# Fitting a nanobody to a Sulfitobacter DUF1127 protein

A binder at this site has to cover greasy leucines and methionines while accommodating the glutamates, aspartates and arginine among them. The surface is mostly helical and belongs to a DUF1127 domain-containing protein from Sulfitobacter. Every structure and binding change here is a computer prediction, not an observation.

Target sequence: MTYFTDTNVSVSAQPSRTAAFFDTIALKMRQRKVYKQTFDELCTMTARDLADLGLCRADFRRLSKEAAEMVK

Starting nanobody: ELQLVESGGGLVQAGGSLTVSCAASGRTSPISPQGWSRQAPGKERELVAVILRGGLPLYADTVKGRFTISRDNAKNTLYLQMNSLKPEDTAMYYCAAQDKDDPSLVYWGQGTQVTVSG

Structure prediction before any mutation:
């Protein structure tokens, strides 16, 4: 007979593929949101701001990807 | 009203370190301190560091590797840690914040003076 309690924290179980799938989708959605937010934010910067930071529009996609990859 | 209060400036020897801070005081408001600019006498204000909403920091080449920008969201406070300071870093340092809903609205602090001697 299998017994299960809420207080049993030492039980080891394999992750469900369904649960891992939803976690992956949730992470990907958070990363996409940060990517778009970062890209839009870079687009509001003036040419002067970008020059001060040594950046140009060719950097925006790379920087947006970097920002998205910081999300956990 | 919305306020930005910079602090931490002062006189420091070349090679020294200093941390300046900027707190968004007043209402707990929709503004986010996001960047530091500096203006030396007789020069144009230049953007030195910014931290984007996703947490990505960006720096001017002249300070990269020496300055670190960070933000404490719980305190609504922006920091600039300045290491290996040089005389050319001498300037008034201004905190900049943007309105979260209208990015064309930029708020500036009164500035904090950083003077590097030697």
């Amino acid at each position: 007979m299998t017994y299960f309690t809420d207080t049993n924290v030492s039980v080891s179980a394999q992750p469900s593929r369904t649960a891992a799938f939803f976690d992956t989708i949730a992470l990907k959605m958070r990363q996409r949101k940060v990517y778009k937010q970062t890209f839009d934010e870079l687009c509001t910067m003036t040419a002067r701001d970008l020059a001060d930071l040594g950046l140009c529009r060719a950097d925006f996609r790379r920087l947006s990807k970097e920002a998205a990859e910081m999300v956990k | 009203e919305l306020q930005l209060v910079e602090s931490g400036g002062g006189l420091v020897q070349a090679g020294g370190s200093l941390t300046v801070s900027c707190a968004a005081s007043g209402r707990t408001s929709p503004i986010s301190p996001q960047g530091w600019s500096r203006q030396a006498p007789g020069k144009e204000r230049e953007l030195v560091a910014v931290i984007l909403r996703g947490g990505l920091p960006l720096y001017a080449d002249t300070v990269k590797g020496r300055f670190t920008i960070s933000r404490d969201n719980a305190k609504n406070t922006l920091y600039l840690q300045m290491n290996s300071l040089k005389p050319e870093d001498t300037a008034m340092y201004y905190c900049a914040a943007q309105d979260k809903d209208d990015p064309s609205l930029v708020y500036w602090g009164q500035g904090t003076q950083v003077t590097v001697s030697g």

Numbering runs sequentially along each chain, not by an antibody scheme. Each mutant is made from the best design so far, the incumbent, and compared with it.

## G55W

The binder's Gly55, in CDR2, only grazes target Met70. Is binding tighter or looser after G55W? Looser, by prediction, so the starting design stays. Tryptophan also just brushes Met70, and probably costs the loop glycine's flexibility for no return.

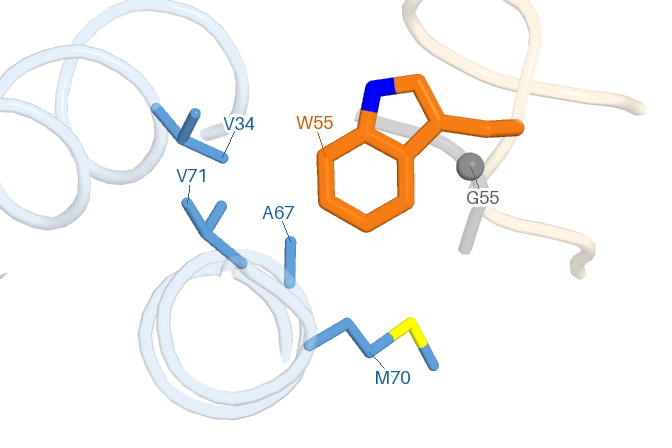
G55W near target Ala67 and Met70, with the old residue gray, the new one orange and target residues blue. Throughout, dashed lines are the polar contacts of just the one model drawn; the description keeps to bonds found in a majority of the models.

## L52V and G54L

In CDR2, Leu52 rests against target Glu41 and Leu42, while Gly54 skims Met70. How do these swaps rate? Most likely harmful to predicted binding. Val52 meets target Thr38 and Glu41 but misses Leu42, Leu54 reaches target Val34 and Gln37, and binder Leu56 leaves Met70. The new contacts apparently cannot repay the lost ones.

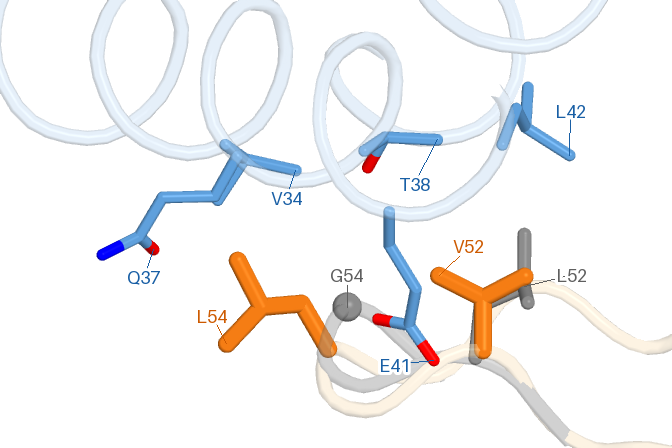
L52V and G54L with target Val34, Gln37, Thr38, Glu41 and Leu42.

## L56V

Leu56 in CDR2 nestles among target Leu63, Ala67 and Met70. Does binding rise after L56V? No, it is predicted to fall steeply, and no reliable bound arrangement emerges. Valine is also hydrophobic, so this patch may need leucine's reach and shape.

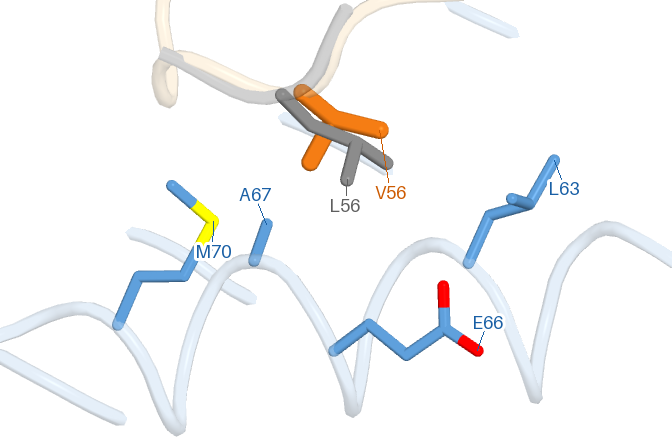
L56V with target Leu63, Ala67 and Met70.

## L56E and L58H

Beside Leu56 and its nonpolar patch, the binder's Leu58 lies against target Leu53, Leu55 and Leu63. Does swapping both weaken the hold? Yes, the computed hold is greatly reduced, and the binder cannot be placed with confidence. Burying polar groups among leucines is probably costly, though neither swap is isolated.

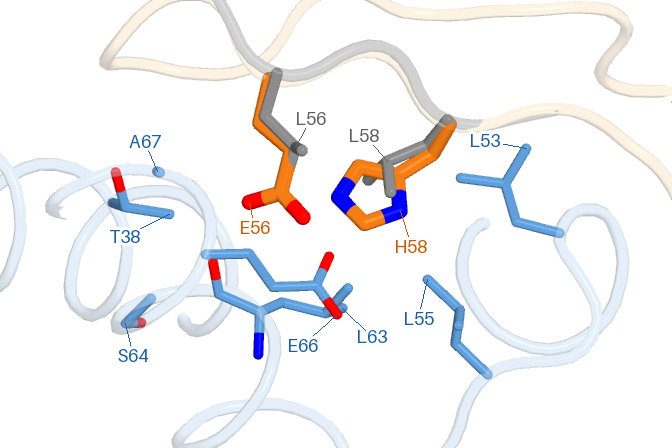
L56E and L58H laid onto the earlier pose, near target Leu53, Leu55, Leu63 and Ala67.

## L52S

Here a small hydroxyl side chain replaces the binder leucine touching target Glu41 and Leu42. Should we expect binding to stay intact or change? The prediction changes, much for the worse. There is no trustworthy pose to inspect, but serine seems too short and polar to cover Leu42.

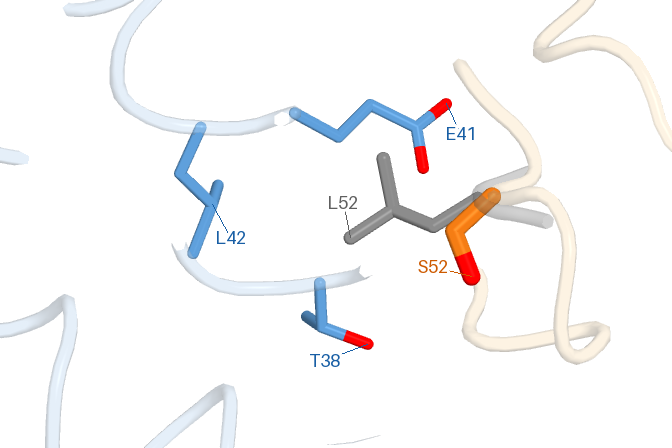
L52S laid onto the earlier pose, near target Thr38, Glu41 and Leu42.

## L52N

Asparagine approximates the shape of binder Leu52 but offers target Glu41 and Leu42 an amide. Is that bad news? Yes, very bad for modelled binding, with no convincing complex. Shape without hydrophobic character appears insufficient.

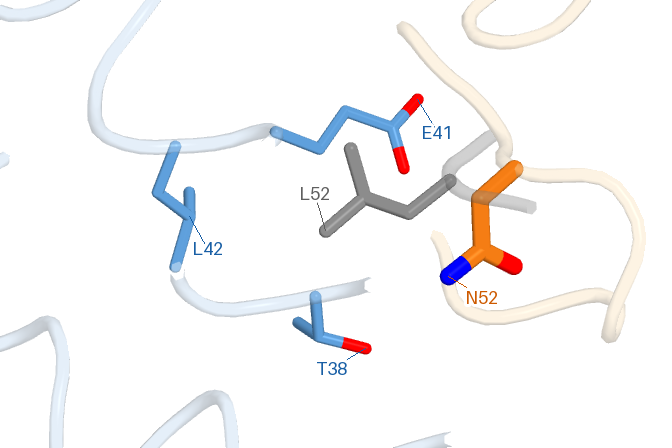
L52N laid onto the earlier pose, beside target Thr38, Glu41 and Leu42.

## L52Q and L58I

Binder Leu52, on target Glu41 and Leu42, becomes a longer amide, while Leu58, on three target leucines, becomes its isomer. Tighter or looser? Far looser, the prediction says, and the placement is uncertain. Glutamine could explain this, given serine and asparagine, but isoleucine's share is unknown.

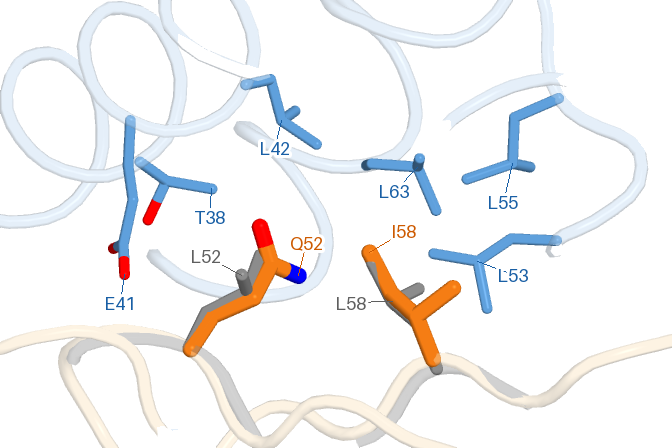
L52Q and L58I laid onto the earlier pose, near target Leu42, Leu53, Leu55 and Leu63.

## V50M and L52H

Val50 in CDR2 hardly reaches target Leu53, and binder Leu52 covers Glu41 and Leu42. How does this pair rate? Harmful, most likely, as computed binding weakens. Met50 settles against target Met45 and Leu53, while His52 touches Thr38 and Glu41. As with valine at 52, the Leu42 contact disappears, which may outweigh any benefit from methionine.

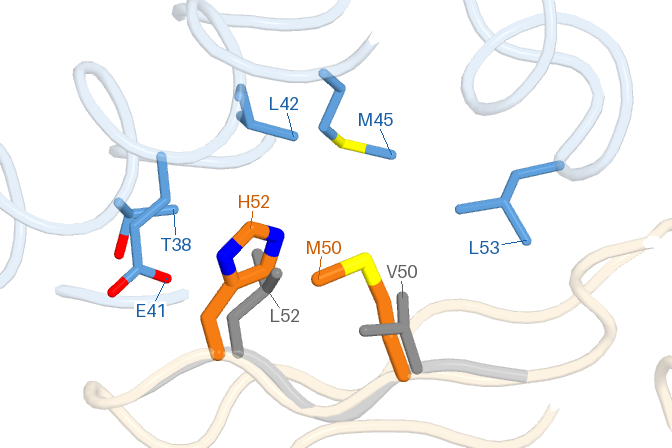
V50M and L52H with target Thr38, Glu41, Leu42, Met45 and Leu53.

## L52R and L56W

These swaps enlarge the binder leucines facing target Leu42 and the patch around Ala67. Does binding rise? No, predicted binding drops sharply, leaving no dependable pose. Buried charge at 52, crowding at 56, or both could be responsible.

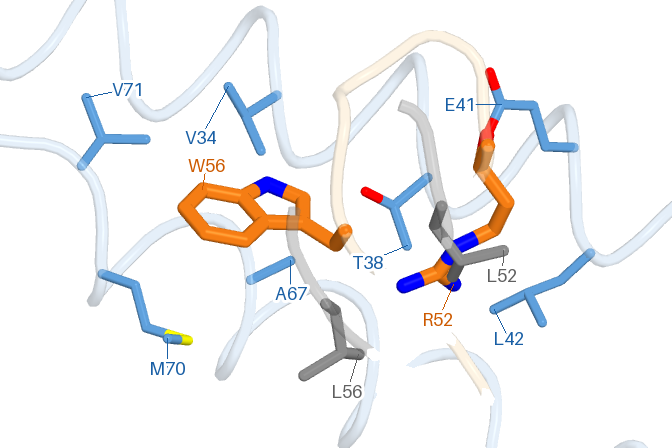
L52R and L56W with target Glu41, Leu42, Ala67 and Met70.

## V106I

Val106 in CDR3 makes no lasting target contact. Does adding one carbon reduce the hold? No, the modelled hold becomes firmer, and this mutant is the new incumbent. Ile106 has no steady contact either, so the contacts do not explain the gain.

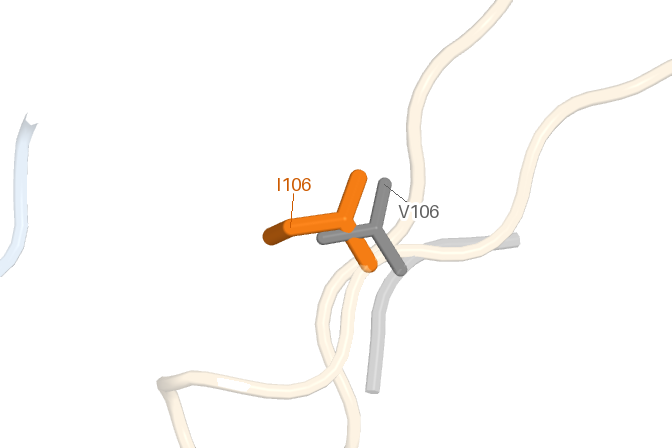
V106I, with no target residue near enough to draw.

## P33I and S104G

Neither Pro33 in CDR1 nor Ser104 in CDR3 steadily touches the target. Should binding stay intact or change? It is predicted to change for the better, and both swaps join V106I in the incumbent.

Ile33 now leans on target Glu41 and Met45, while Gly104 has no steady partner. Binder Val50 closes onto target Leu53, and binder Gln98 hydrogen-bonds to Thr44. In exchange, binder Leu52 lets go of Glu41, and Leu58 of target Leu53 and Leu55. Covering Met45 with a nonpolar side chain plausibly helps, but glycine may also let CDR3 adjust, so the credit belongs to the pair.

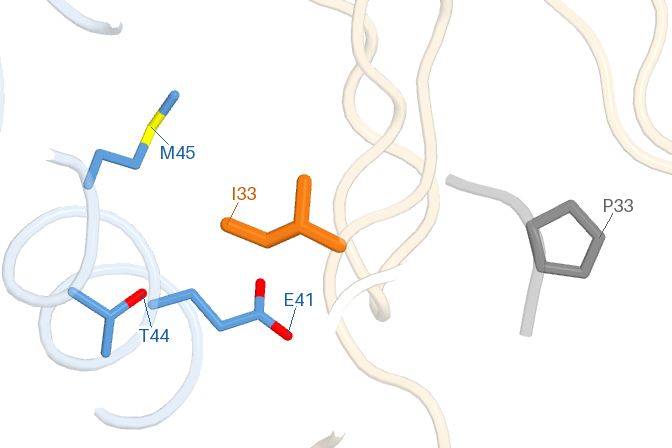
P33I near target Glu41, Thr44 and Met45, with the old binder laid onto the new pose.

## D101Y

Asp101 in CDR3 has no stable partner on the target. Is tyrosine bad news here? Neither good nor bad for predicted binding, so the incumbent stays. The ring likewise finds nothing to rest on.

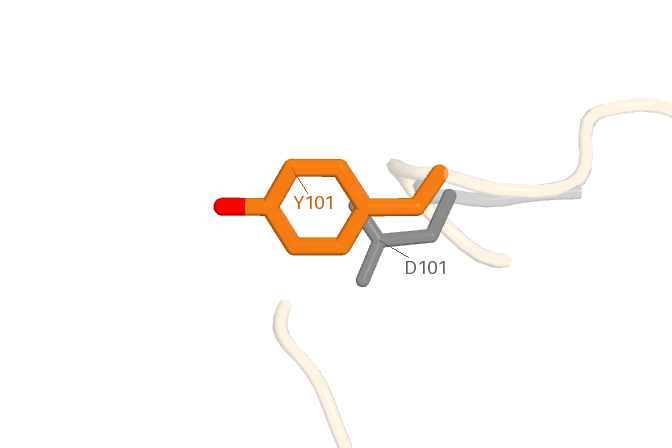
D101Y, with no target residue close enough to show.

## D102N

The binder's neighboring Asp102 also lacks a steady contact. Tighter or looser without its charge? Neither, really, in the computation, and the swap is dropped. Asn102 is equally unengaged, suggesting that this charge matters little.

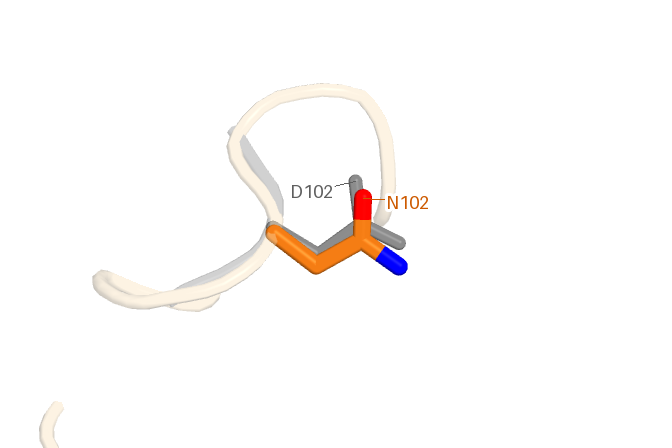
D102N, with no target residue within drawing range.

## L58G

In the incumbent, binder Leu58 retains only target Leu63 as a partner. How does removing its side chain rate? Most likely very harmful, by prediction. Gly58 loses Leu63 and merely grazes target Leu53. Lost hydrophobic burial and a floppier backbone are both plausible causes.

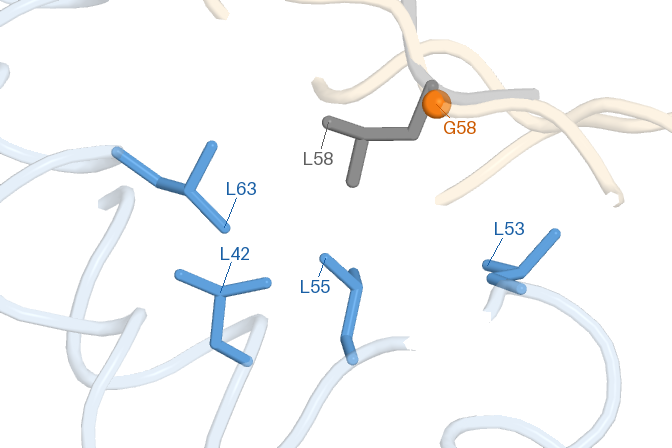
L58G with target Leu42, Leu53, Leu55 and Leu63.

## R53E and D99N

Arg53 in CDR2 lies against target Gln37, hydrogen-bonds to it, and has a backbone hydrogen bond with Glu41. Asp99 in CDR3 has no steady contact. Does binding rise after both swaps? No, the prediction stays flat, and neither is kept.

Glu53 retains the packing and backbone bond, but loses the Gln37 hydrogen bond and puts negative charge near Glu41. Binder Leu58 regains target Leu53 and Leu55, possibly compensating.

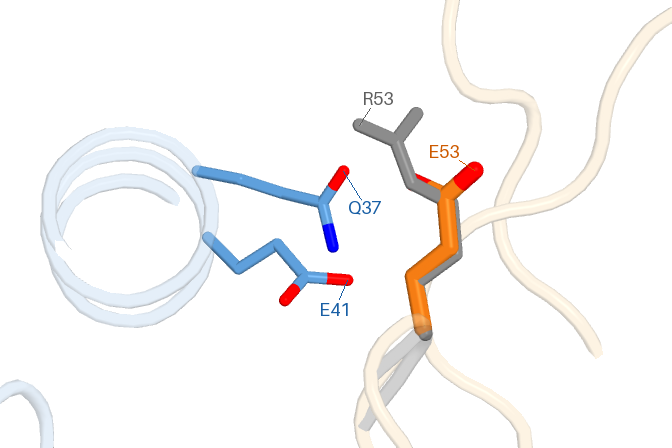
R53E with target Gln37 and Glu41.

## R53E

Does reversing binder Arg53's charge alone, beside target Gln37 and Glu41, reduce the hold? No, the computed hold is about the same, and arginine stays. Glu53 again keeps the packing and backbone bond despite the nearby like charge. Leu58 gains nothing this time, so compensation seems unnecessary: the preserved contacts probably matter more than charge.

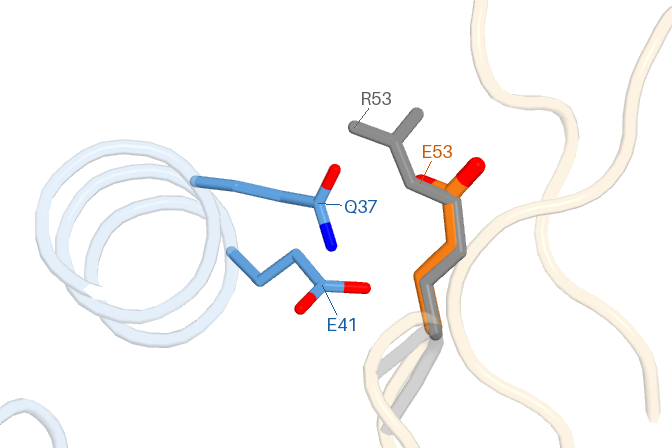
R53E beside target Gln37 and Glu41.

## S32T

Ser32 in CDR1 lightly brushes target Glu41. Should threonine leave binding intact or change it? It leaves predicted binding intact and is not carried forward. Thr32 gains a hydrogen bond to Glu41, which may simply replace one made with water.

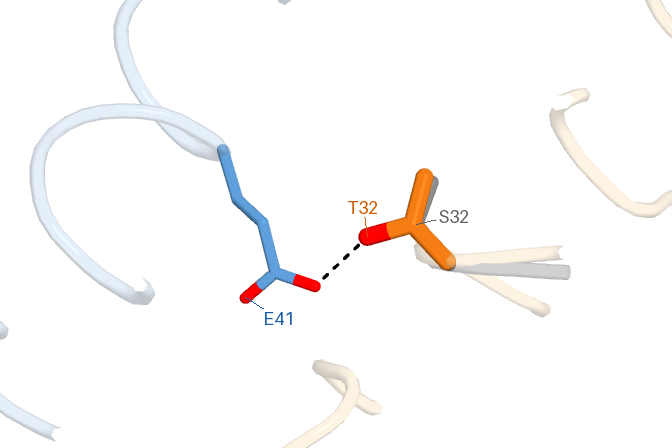
S32T with target Glu41.

## What this target wants

The best design carries P33I, S104G and V106I, and is predicted to bind far better than the start, in a confidently modelled pose.

Final sequence: ELQLVESGGGLVQAGGSLTVSCAASGRTSPISIQGWSRQAPGKERELVAVILRGGLPLYADTVKGRFTISRDNAKNTLYLQMNSLKPEDTAMYYCAAQDKDDPGLIYWGQGTQVTVSG

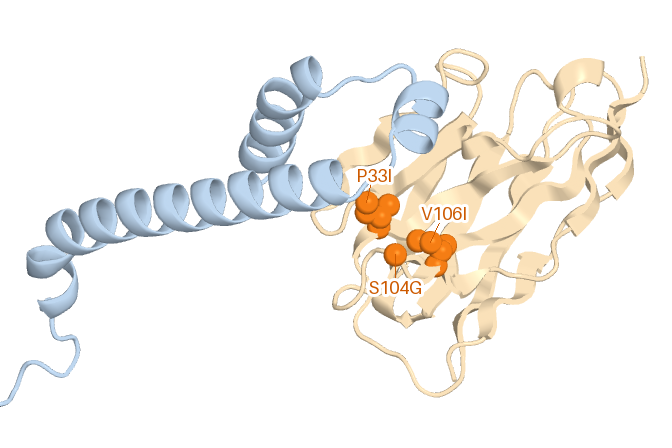
The final complex, with the target pale blue, the binder pale orange and the changed side chains as orange spheres.

The predictions favor a hydrophobic CDR2: Leu52 on target Leu42, Leu56 on target Leu63, Ala67 and Met70, and Leu58 on target Leu63, with Val50 on target Leu53. They also favor binder Ile33 over target Met45, paired with Gly104, and Ile106 for reasons the contacts leave open.

Other modelled contacts go untested. Framework Glu44 forms a salt bridge with target Arg48, binder Arg45 has a backbone hydrogen bond with the same residue, and binder Leu47 lies across target Asp49, Asp52 and Leu53. In CDR3, Gln98 and Pro103 meet target Thr44.

The predictions argue against shrinking the three CDR2 leucines, making them polar, or putting tryptophan at binder position 55. The charge changes tried at 53, 99, 101 and 102, and the extra hydrogen bond at 32, bring no predicted advantage.